Biochemist: The target is a gamma-glutamylcyclotransferase family protein from Marinobacter: MSLNRVGVYGTLKKGYSNHHFLTKAHFVGCCRLKQIILYDIGPFPGAKLRPSYGVDVEVYDVTNEIFARLDELEGHKPRAPRSGEYDRRQLETPFGPVWIYIYNPDVSGLPEIRRGGWPDGSTSLRRGALRWRS

The starting design is a 69-residue minibinder: SVLAAAERVLREVEASSLPPGEKRHQVRRKLELLDWLRQKRAAGVSERELFRYLAAHDRRFREVLRRHQ

This is the structural model for those sequences.
């Protein structure tokens, strides 16, 4: 049975709005990736492929069927990856190669998320609002 | 209002000729945006700041603003 190893850092994380896409996926573990940096898009975060102090990522093994549903959710277009909302790239991790969704649109002027990743569900809205106002 | 502009964008996406998968993605994104805007307005973030953000980062929203100047 073919499985794909995917790392998630936003709304797909446990406790967040889209995690239900992963309820039948196998949870592998967590790691912190310094190869990507997160930006606050507003309703969700987006990663750019640039160095950082680390981004907290949850890693899952998913079937091809689940992976296709994630691609649709993220607006990824496998035949034209730069034309979708997210590209995806394989990055080296403690769990081997892991697919990570990379946000294609320009993030100039958007806040960088510096504290190890997209915030927990209890405080994310308040921190996002404060970050924008400050 | 910023909510009215975002609702217009959602209606335009729903009425568009986008491929079904892309339309589902965009509809989900605009519904997420509406929820987020309601939360920010309830938290006291100004209309002006939210318009500035959307004009900078949402192409469909920018086009609606141009048409309704």
């Amino acid at each position: 049975m073919s499985l794909n190893r995917v790392g998630v850092y936003g709304t797909l994380k446990k406790g967040y709005s889209n995690h239900h896409f992963l309820t039948k996926a196998h949870f592998v573990g967590c790691c912190r990736l310094k190869q990507i940096i997160l930006y606050d898009i507003g309703p969700f975060p987006g990663a750019k492929l640039r160095p950082s102090y680390g981004v907290d990522v949850e890693v899952y093994d998913v079937t091809n069927e689940i992976f296709a549903r994630l691609d649709e959710l993220e607006g990824h277009k496998p035949r034209a990856p730069r034309s979708g909302e997210y590209d995806r790239r394989q990055l080296e991790t403690p769990f081997g190669p892991v697919w990570i969704y990379i946000y294609n649109p320009d993030v100039s002027g958007l806040p960088e998320i510096r504290r190890g990743g997209w915030p927990d569900g209890s405080t994310s809205l308040r921190r996002g609002a404060l970050r924008w106002r400050s | 209002s910023v909510l009215a502009a975002a609702e217009r964008v959602l209606r335009e996406v729903e009425a568009s000729s986008l491929p079904p998968g892309e339309k589902r993605h965009q509809v989900r994104r605009k519904l997420e945006l509406l929820d987020w805007l309601r939360q920010k307005r309830a938290a006291g973030v100004s209309e002006r700041e939210l318009f500035r953000y959307l004009a900078a980062h949402d192409r469909r929203f920018r086009e609606v603003l141009r048409r309704h100047q």

How does it sit?

Structural biologist: The structures and binding outcomes here are all computed, not measured. On binder helix 2, Glu22, Arg24 and Arg29 form salt bridges with target Lys77, Glu72 and the Glu74/Glu85 pair. Binder His25 hydrogen-bonds to target Glu85, and Trp36 rests on target Gly42 and Pro43. From helix 3, Tyr53 and His57 touch target Leu110.

Biochemist: Which way does affinity move with R24H, E32L and S46T?

Structural biologist: Downward, in the prediction. No reliable pose emerges. Losing Arg24's salt bridge to target Glu72 may matter, but the three mutations can't be separated.

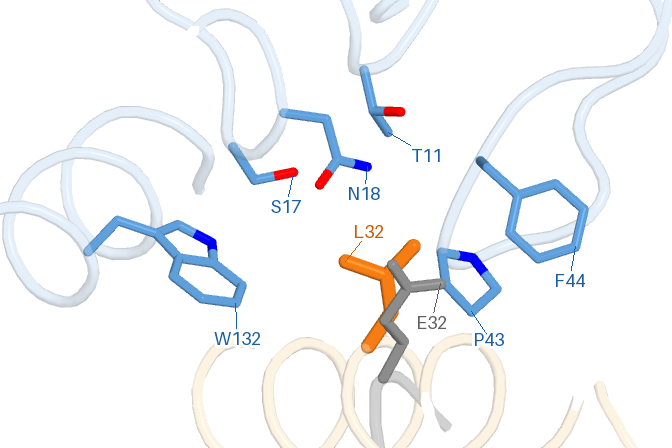
E32L near target Asn18, Pro43 and Phe44, with the old side chain gray, the new one orange and target residues blue. Throughout, dashed lines are the polar contacts of just the one model drawn; some don't hold up in repeat predictions, and the text doesn't count them.

Biochemist: Do H25F and R60Y compromise recognition?

Structural biologist: Yes, predicted recognition suffers, and the placement becomes uncertain. Phenylalanine can't make His25's hydrogen bonds to target Glu85 and the Leu73 backbone, and perhaps nothing compensates in this background.

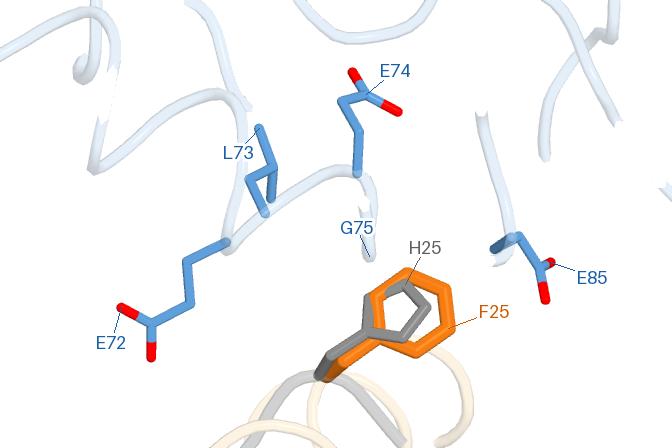
H25F beside target Leu73, Glu74, Gly75 and Glu85.

Biochemist: I'm considering ordering E32Q with H57R. Does it bind better or worse?

Structural biologist: Better, as modelled, so it becomes the incumbent. Glu32 only grazes target Pro43 and Phe44, whereas neutral Gln32 settles against these nonpolar rings. Arg57 keeps histidine's contact with target Leu110 and adds a hydrogen bond to the target's Asp106 backbone. Either mutation could be responsible.

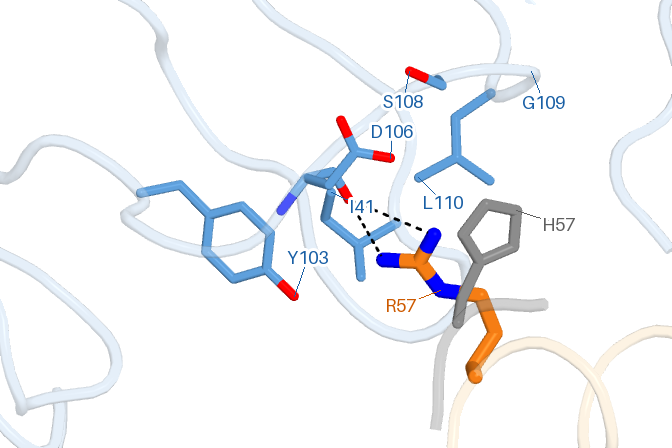
H57R near target Asp106 and Leu110.

Biochemist: Tell me plainly whether Q32F with A55R helps or harms.

Structural biologist: It harms predicted binding badly, leaving no dependable pose. Ala55 has no lasting target contact, so I suspect phenylalanine fits poorly where Gln32 meets target Pro43 and Phe44.

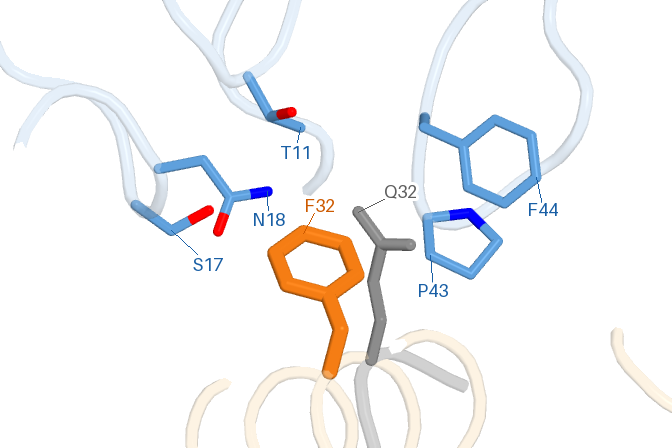
Q32F beside target Asn18, Pro43 and Phe44.

Biochemist: What do R29W, K40W and E49N do to affinity?

Structural biologist: They lower computed affinity sharply, and the binder can't be placed with confidence. Tryptophan cannot replace Arg29's salt bridges to target Glu74 and Glu85. That is a plausible cause, though Glu49's hydrogen bond to the target's Gly128 backbone is also at stake.

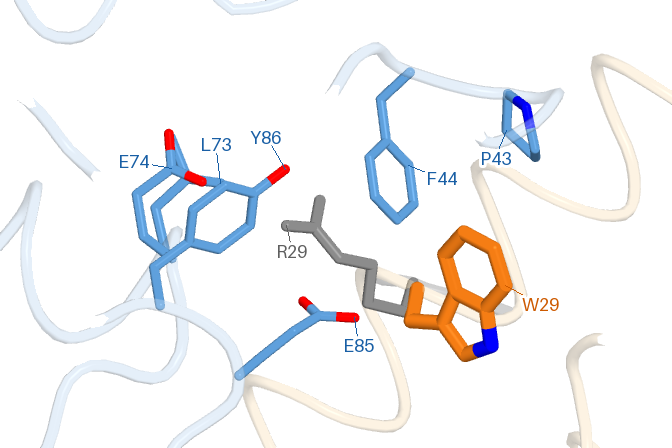
R29W laid onto the earlier pose, near target Phe44, Glu74 and Glu85.

Biochemist: Where does affinity go with W36E and R57F?

Structural biologist: Far down, by prediction, with no trustworthy pose. The variant removes Trp36's broad ring from target Gly42 and Pro43, along with the arginine that bonds to target Asp106. Both losses may count.

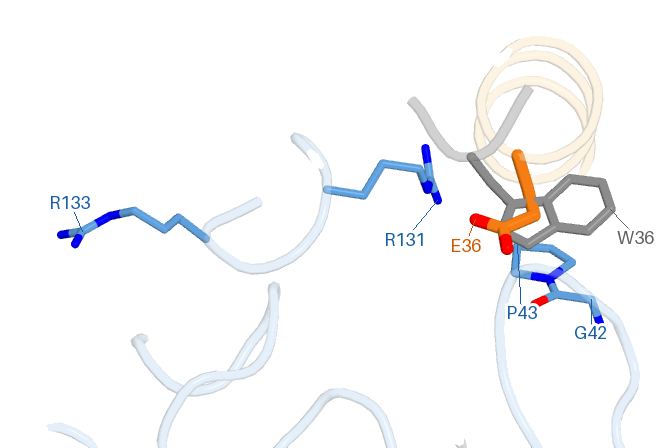
W36E near target Gly42, Pro43, Arg131 and Arg133.

Biochemist: Is recognition compromised by H25F, Q39E and R60Y?

Structural biologist: No, predicted recognition improves greatly, and this is the new incumbent. The pose shifts. Phe25 gives up histidine's hydrogen bonds but still lies against target Glu74, Gly75 and Glu85. Where Arg60 has no stable contact, Tyr60 presses on target Glu85 and Pro105 and hydrogen-bonds to that glutamate's backbone. Binder position 39 stays off the interface.

H25F and R60Y fare worse on the starting design, so their value apparently depends on Gln32, Arg57, Glu39 or some combination.

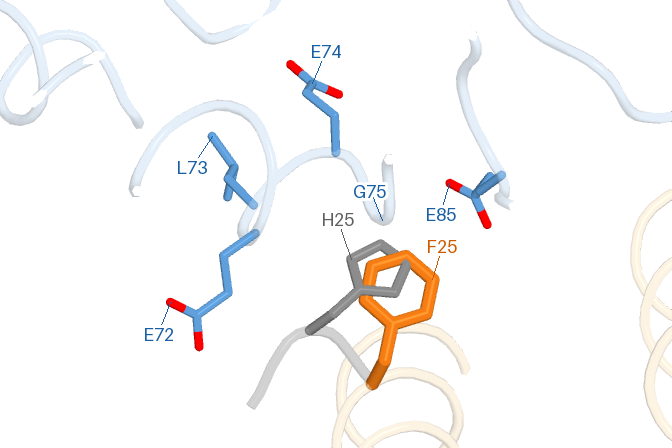
H25F near target Glu74, Gly75 and Glu85.

Biochemist: Suppose I order R29F, L33V and R57M. Better or worse than the incumbent?

Structural biologist: Expect much worse binding. Phe29 still touches target Phe44, but binder positions 29 and 57 both lose their salt bridges to target Glu85, and the shorter Val33 no longer reaches target Pro43. Stripping that glutamate of two positive partners is probably costly.

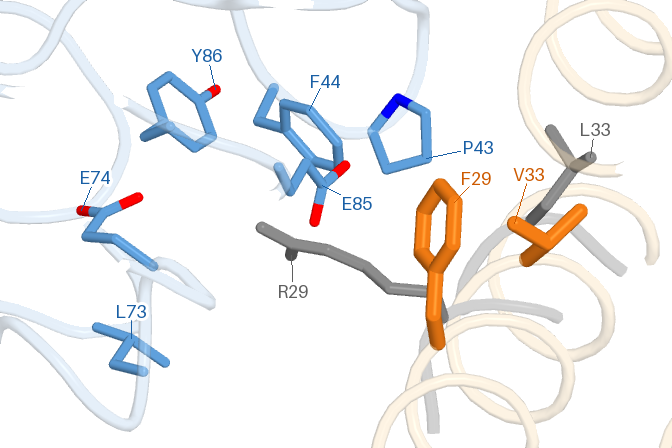
R29F and L33V near target Pro43, Phe44 and Glu85.

Biochemist: Do V9L, F25R and A43S help or harm?

Structural biologist: They do great harm to modelled binding. Of the three new residues, only Arg25 engages the target, forming a salt bridge to Glu85. But the pose shifts, and binder Glu22 loses its pairing with target Lys77. A new salt bridge need not be a net gain.

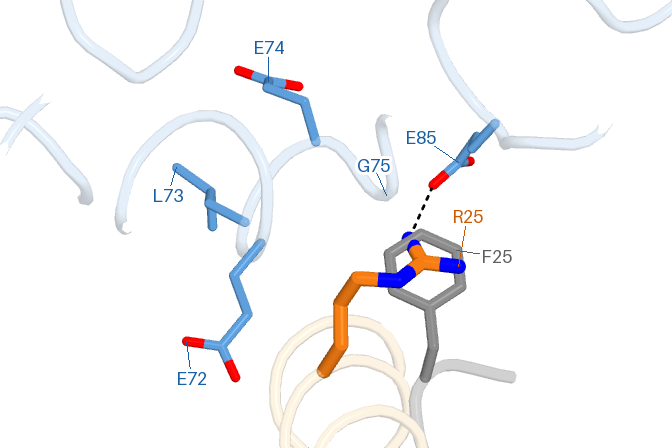
F25R beside target Leu73, Gly75 and Glu85.

Biochemist: What happens to affinity with Q32M and A43L?

Structural biologist: Predicted affinity falls steeply. Met32 keeps glutamine's contact with target Phe44 but not Pro43, and Leu43 merely brushes target Arg127. The binder shifts, losing hydrogen bonds from Arg28 and Arg52 to the target backbone, which may explain the drop.

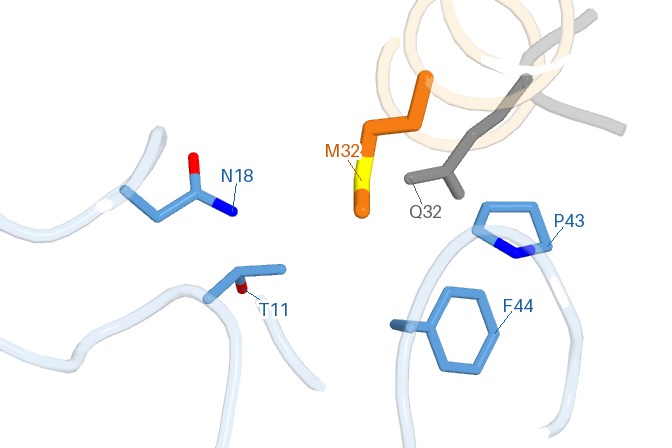
Q32M near target Pro43 and Phe44.

Biochemist: In which direction do F25R, R52S and Y53M move affinity?

Structural biologist: Strongly downward, as computed, and the pose is different. Arg25 again pairs with target Glu85, but Ser52 and Met53 disengage. That forfeits Arg52's bond to the target's Gly109 backbone, Tyr53's bond to target Asp40, and the ring's packing on target Ile41, Leu110 and Pro111. Helix 3 seems to lose an anchor.

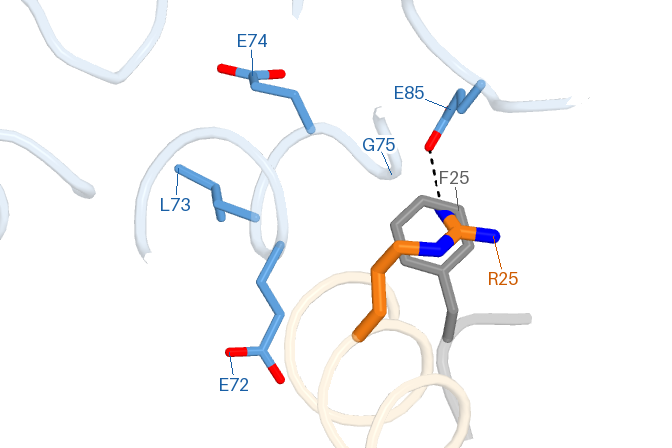
F25R near target Gly75 and Glu85.

Biochemist: Do R28N and A43R compromise recognition?

Structural biologist: Yes, severely, in the prediction. Arg28 hydrogen-bonds to the target's Leu73 backbone, while the shorter Asn28 scarcely reaches that residue. In the shifted pose, Arg43 sits near target Arg131 and Arg133, so charge repulsion may add to the loss.

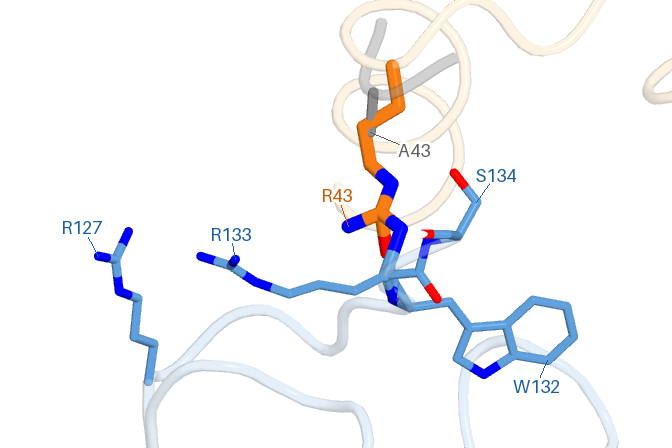
A43R near target Arg127, Trp132 and Arg133.

Biochemist: If I order R29Y, W36I and R52Y, is binding better or worse?

Structural biologist: Far worse, by prediction, with no convincing pose. Three contacting side chains go together: Arg29 at target Glu85, Trp36 at target Gly42, and Arg52 at target Gly109. None can be blamed alone.

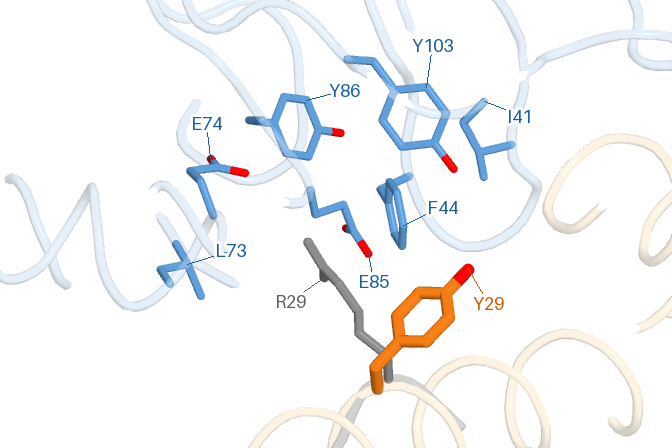
R29Y laid onto the earlier pose, beside target Phe44, Glu74 and Glu85.

Biochemist: Plainly, does R28Y with R52K help or harm?

Structural biologist: It harms expected binding greatly. The pose shifts, and Tyr28 lies against target Leu130 instead of bonding to Leu73. Lys52 keeps the charge but not the bond to target Gly109, suggesting that arginine's reach and hydrogen-bonding geometry matter.

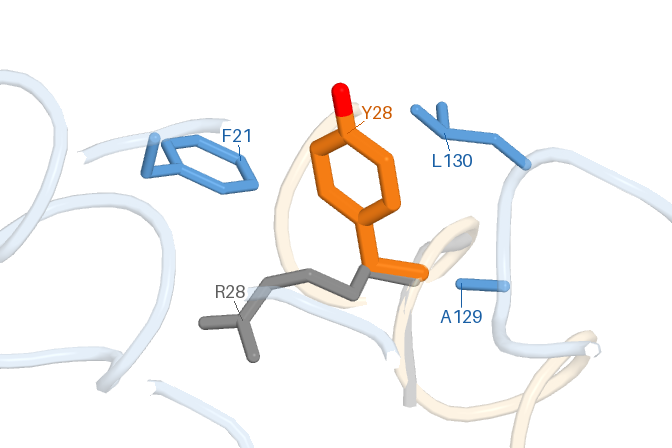
R28Y near target Phe21, Ala129 and Leu130, with the old binder laid onto the new pose.

Biochemist: What do A4E and F25R do to affinity?

Structural biologist: They cut modelled affinity sharply. Binder position 4 stays clear of the target. Arg25 pairs with target Glu85 once more, while the binder shifts and its Arg29 stops packing there. All three F25R variants move and lose ground, so I suspect the extra arginine upsets the arrangement around that glutamate, though it never appears alone.

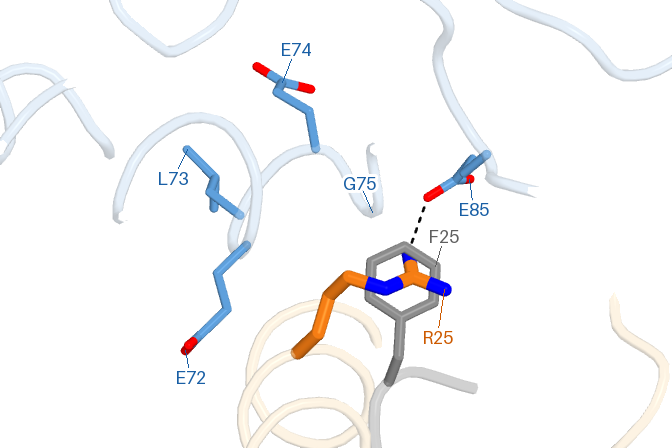
F25R alongside target Leu73, Glu74, Gly75 and Glu85.

Biochemist: Which way does affinity go with E22T and R59V?

Structural biologist: A long way down, in the prediction, and no clear pose remains. Both mutations remove salt bridges, Glu22's to target Lys77 and Arg59's to target Asp106. Threonine and valine also suit helices less well, which could contribute.

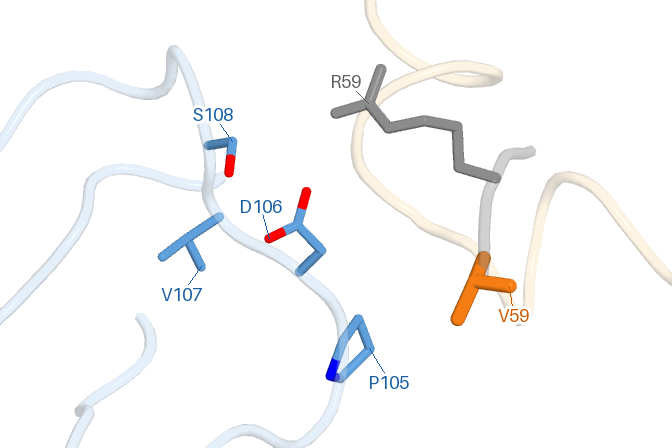
R59V near target Asp106 and Ser108.

Biochemist: Do Q32E, L33F and A43E compromise recognition?

Structural biologist: No, predicted recognition is about the same, and the incumbent stays. Glu32 only skims target Pro43 and Phe44, Phe33 preserves leucine's contact with that proline, and Glu43 finds no steady partner. The larger ring might offset the looser contact next door.

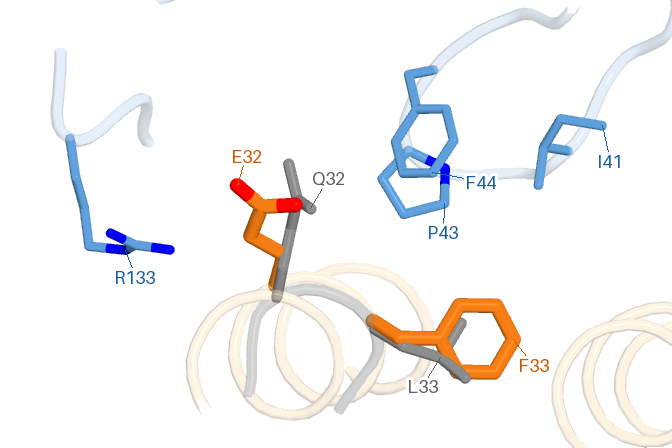
Q32E and L33F beside target Pro43 and Phe44.

Biochemist: Which design comes out best overall?

Structural biologist: The one carrying H25F, E32Q, Q39E, H57R and R60Y. It has a confidently modelled interface and is predicted to bind far better than the start: SVLAAAERVLREVEASSLPPGEKRFQVRRKLQLLDWLREKRAAGVSERELFRYLAARDRYFREVLRRHQ

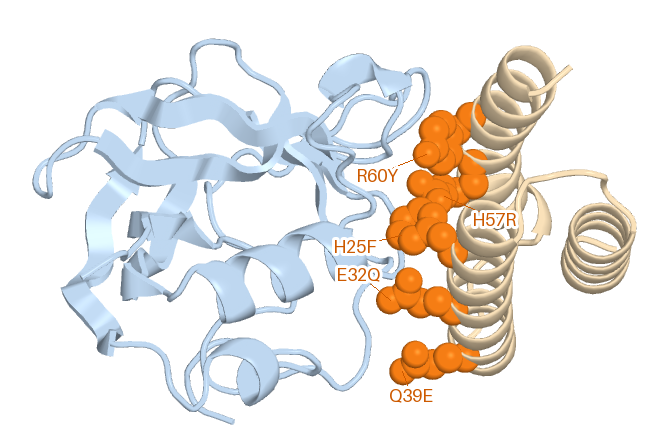
The final complex, with the target pale blue, the binder pale orange and side chains that differ from the start as orange spheres.

Biochemist: So what does this target want from a binder?

Structural biologist: The predictions favor surrounding target Glu85 with positive charge from binder Arg29 and Arg57 and aromatic rings from Phe25 and Tyr60, though those rings pay off only alongside the other retained mutations. The target stretch from Asp40 to Phe44 takes binder Trp36 and Tyr53, aromatics that both pack and hydrogen-bond, plus glutamine at 32 and a sizeable nonpolar residue at 33. Binder Arg28 and Arg52 reach the target backbone, while Glu22 and Arg59 complement target Lys77 and Asp106.

Because the mutations come in groups, individual preferences are inferences. Still, the predictions argue against arginine at binder position 25, hydrophobic replacements at 32, aromatics at 29, positive charge at 43, and giving up the arginines that contact the target.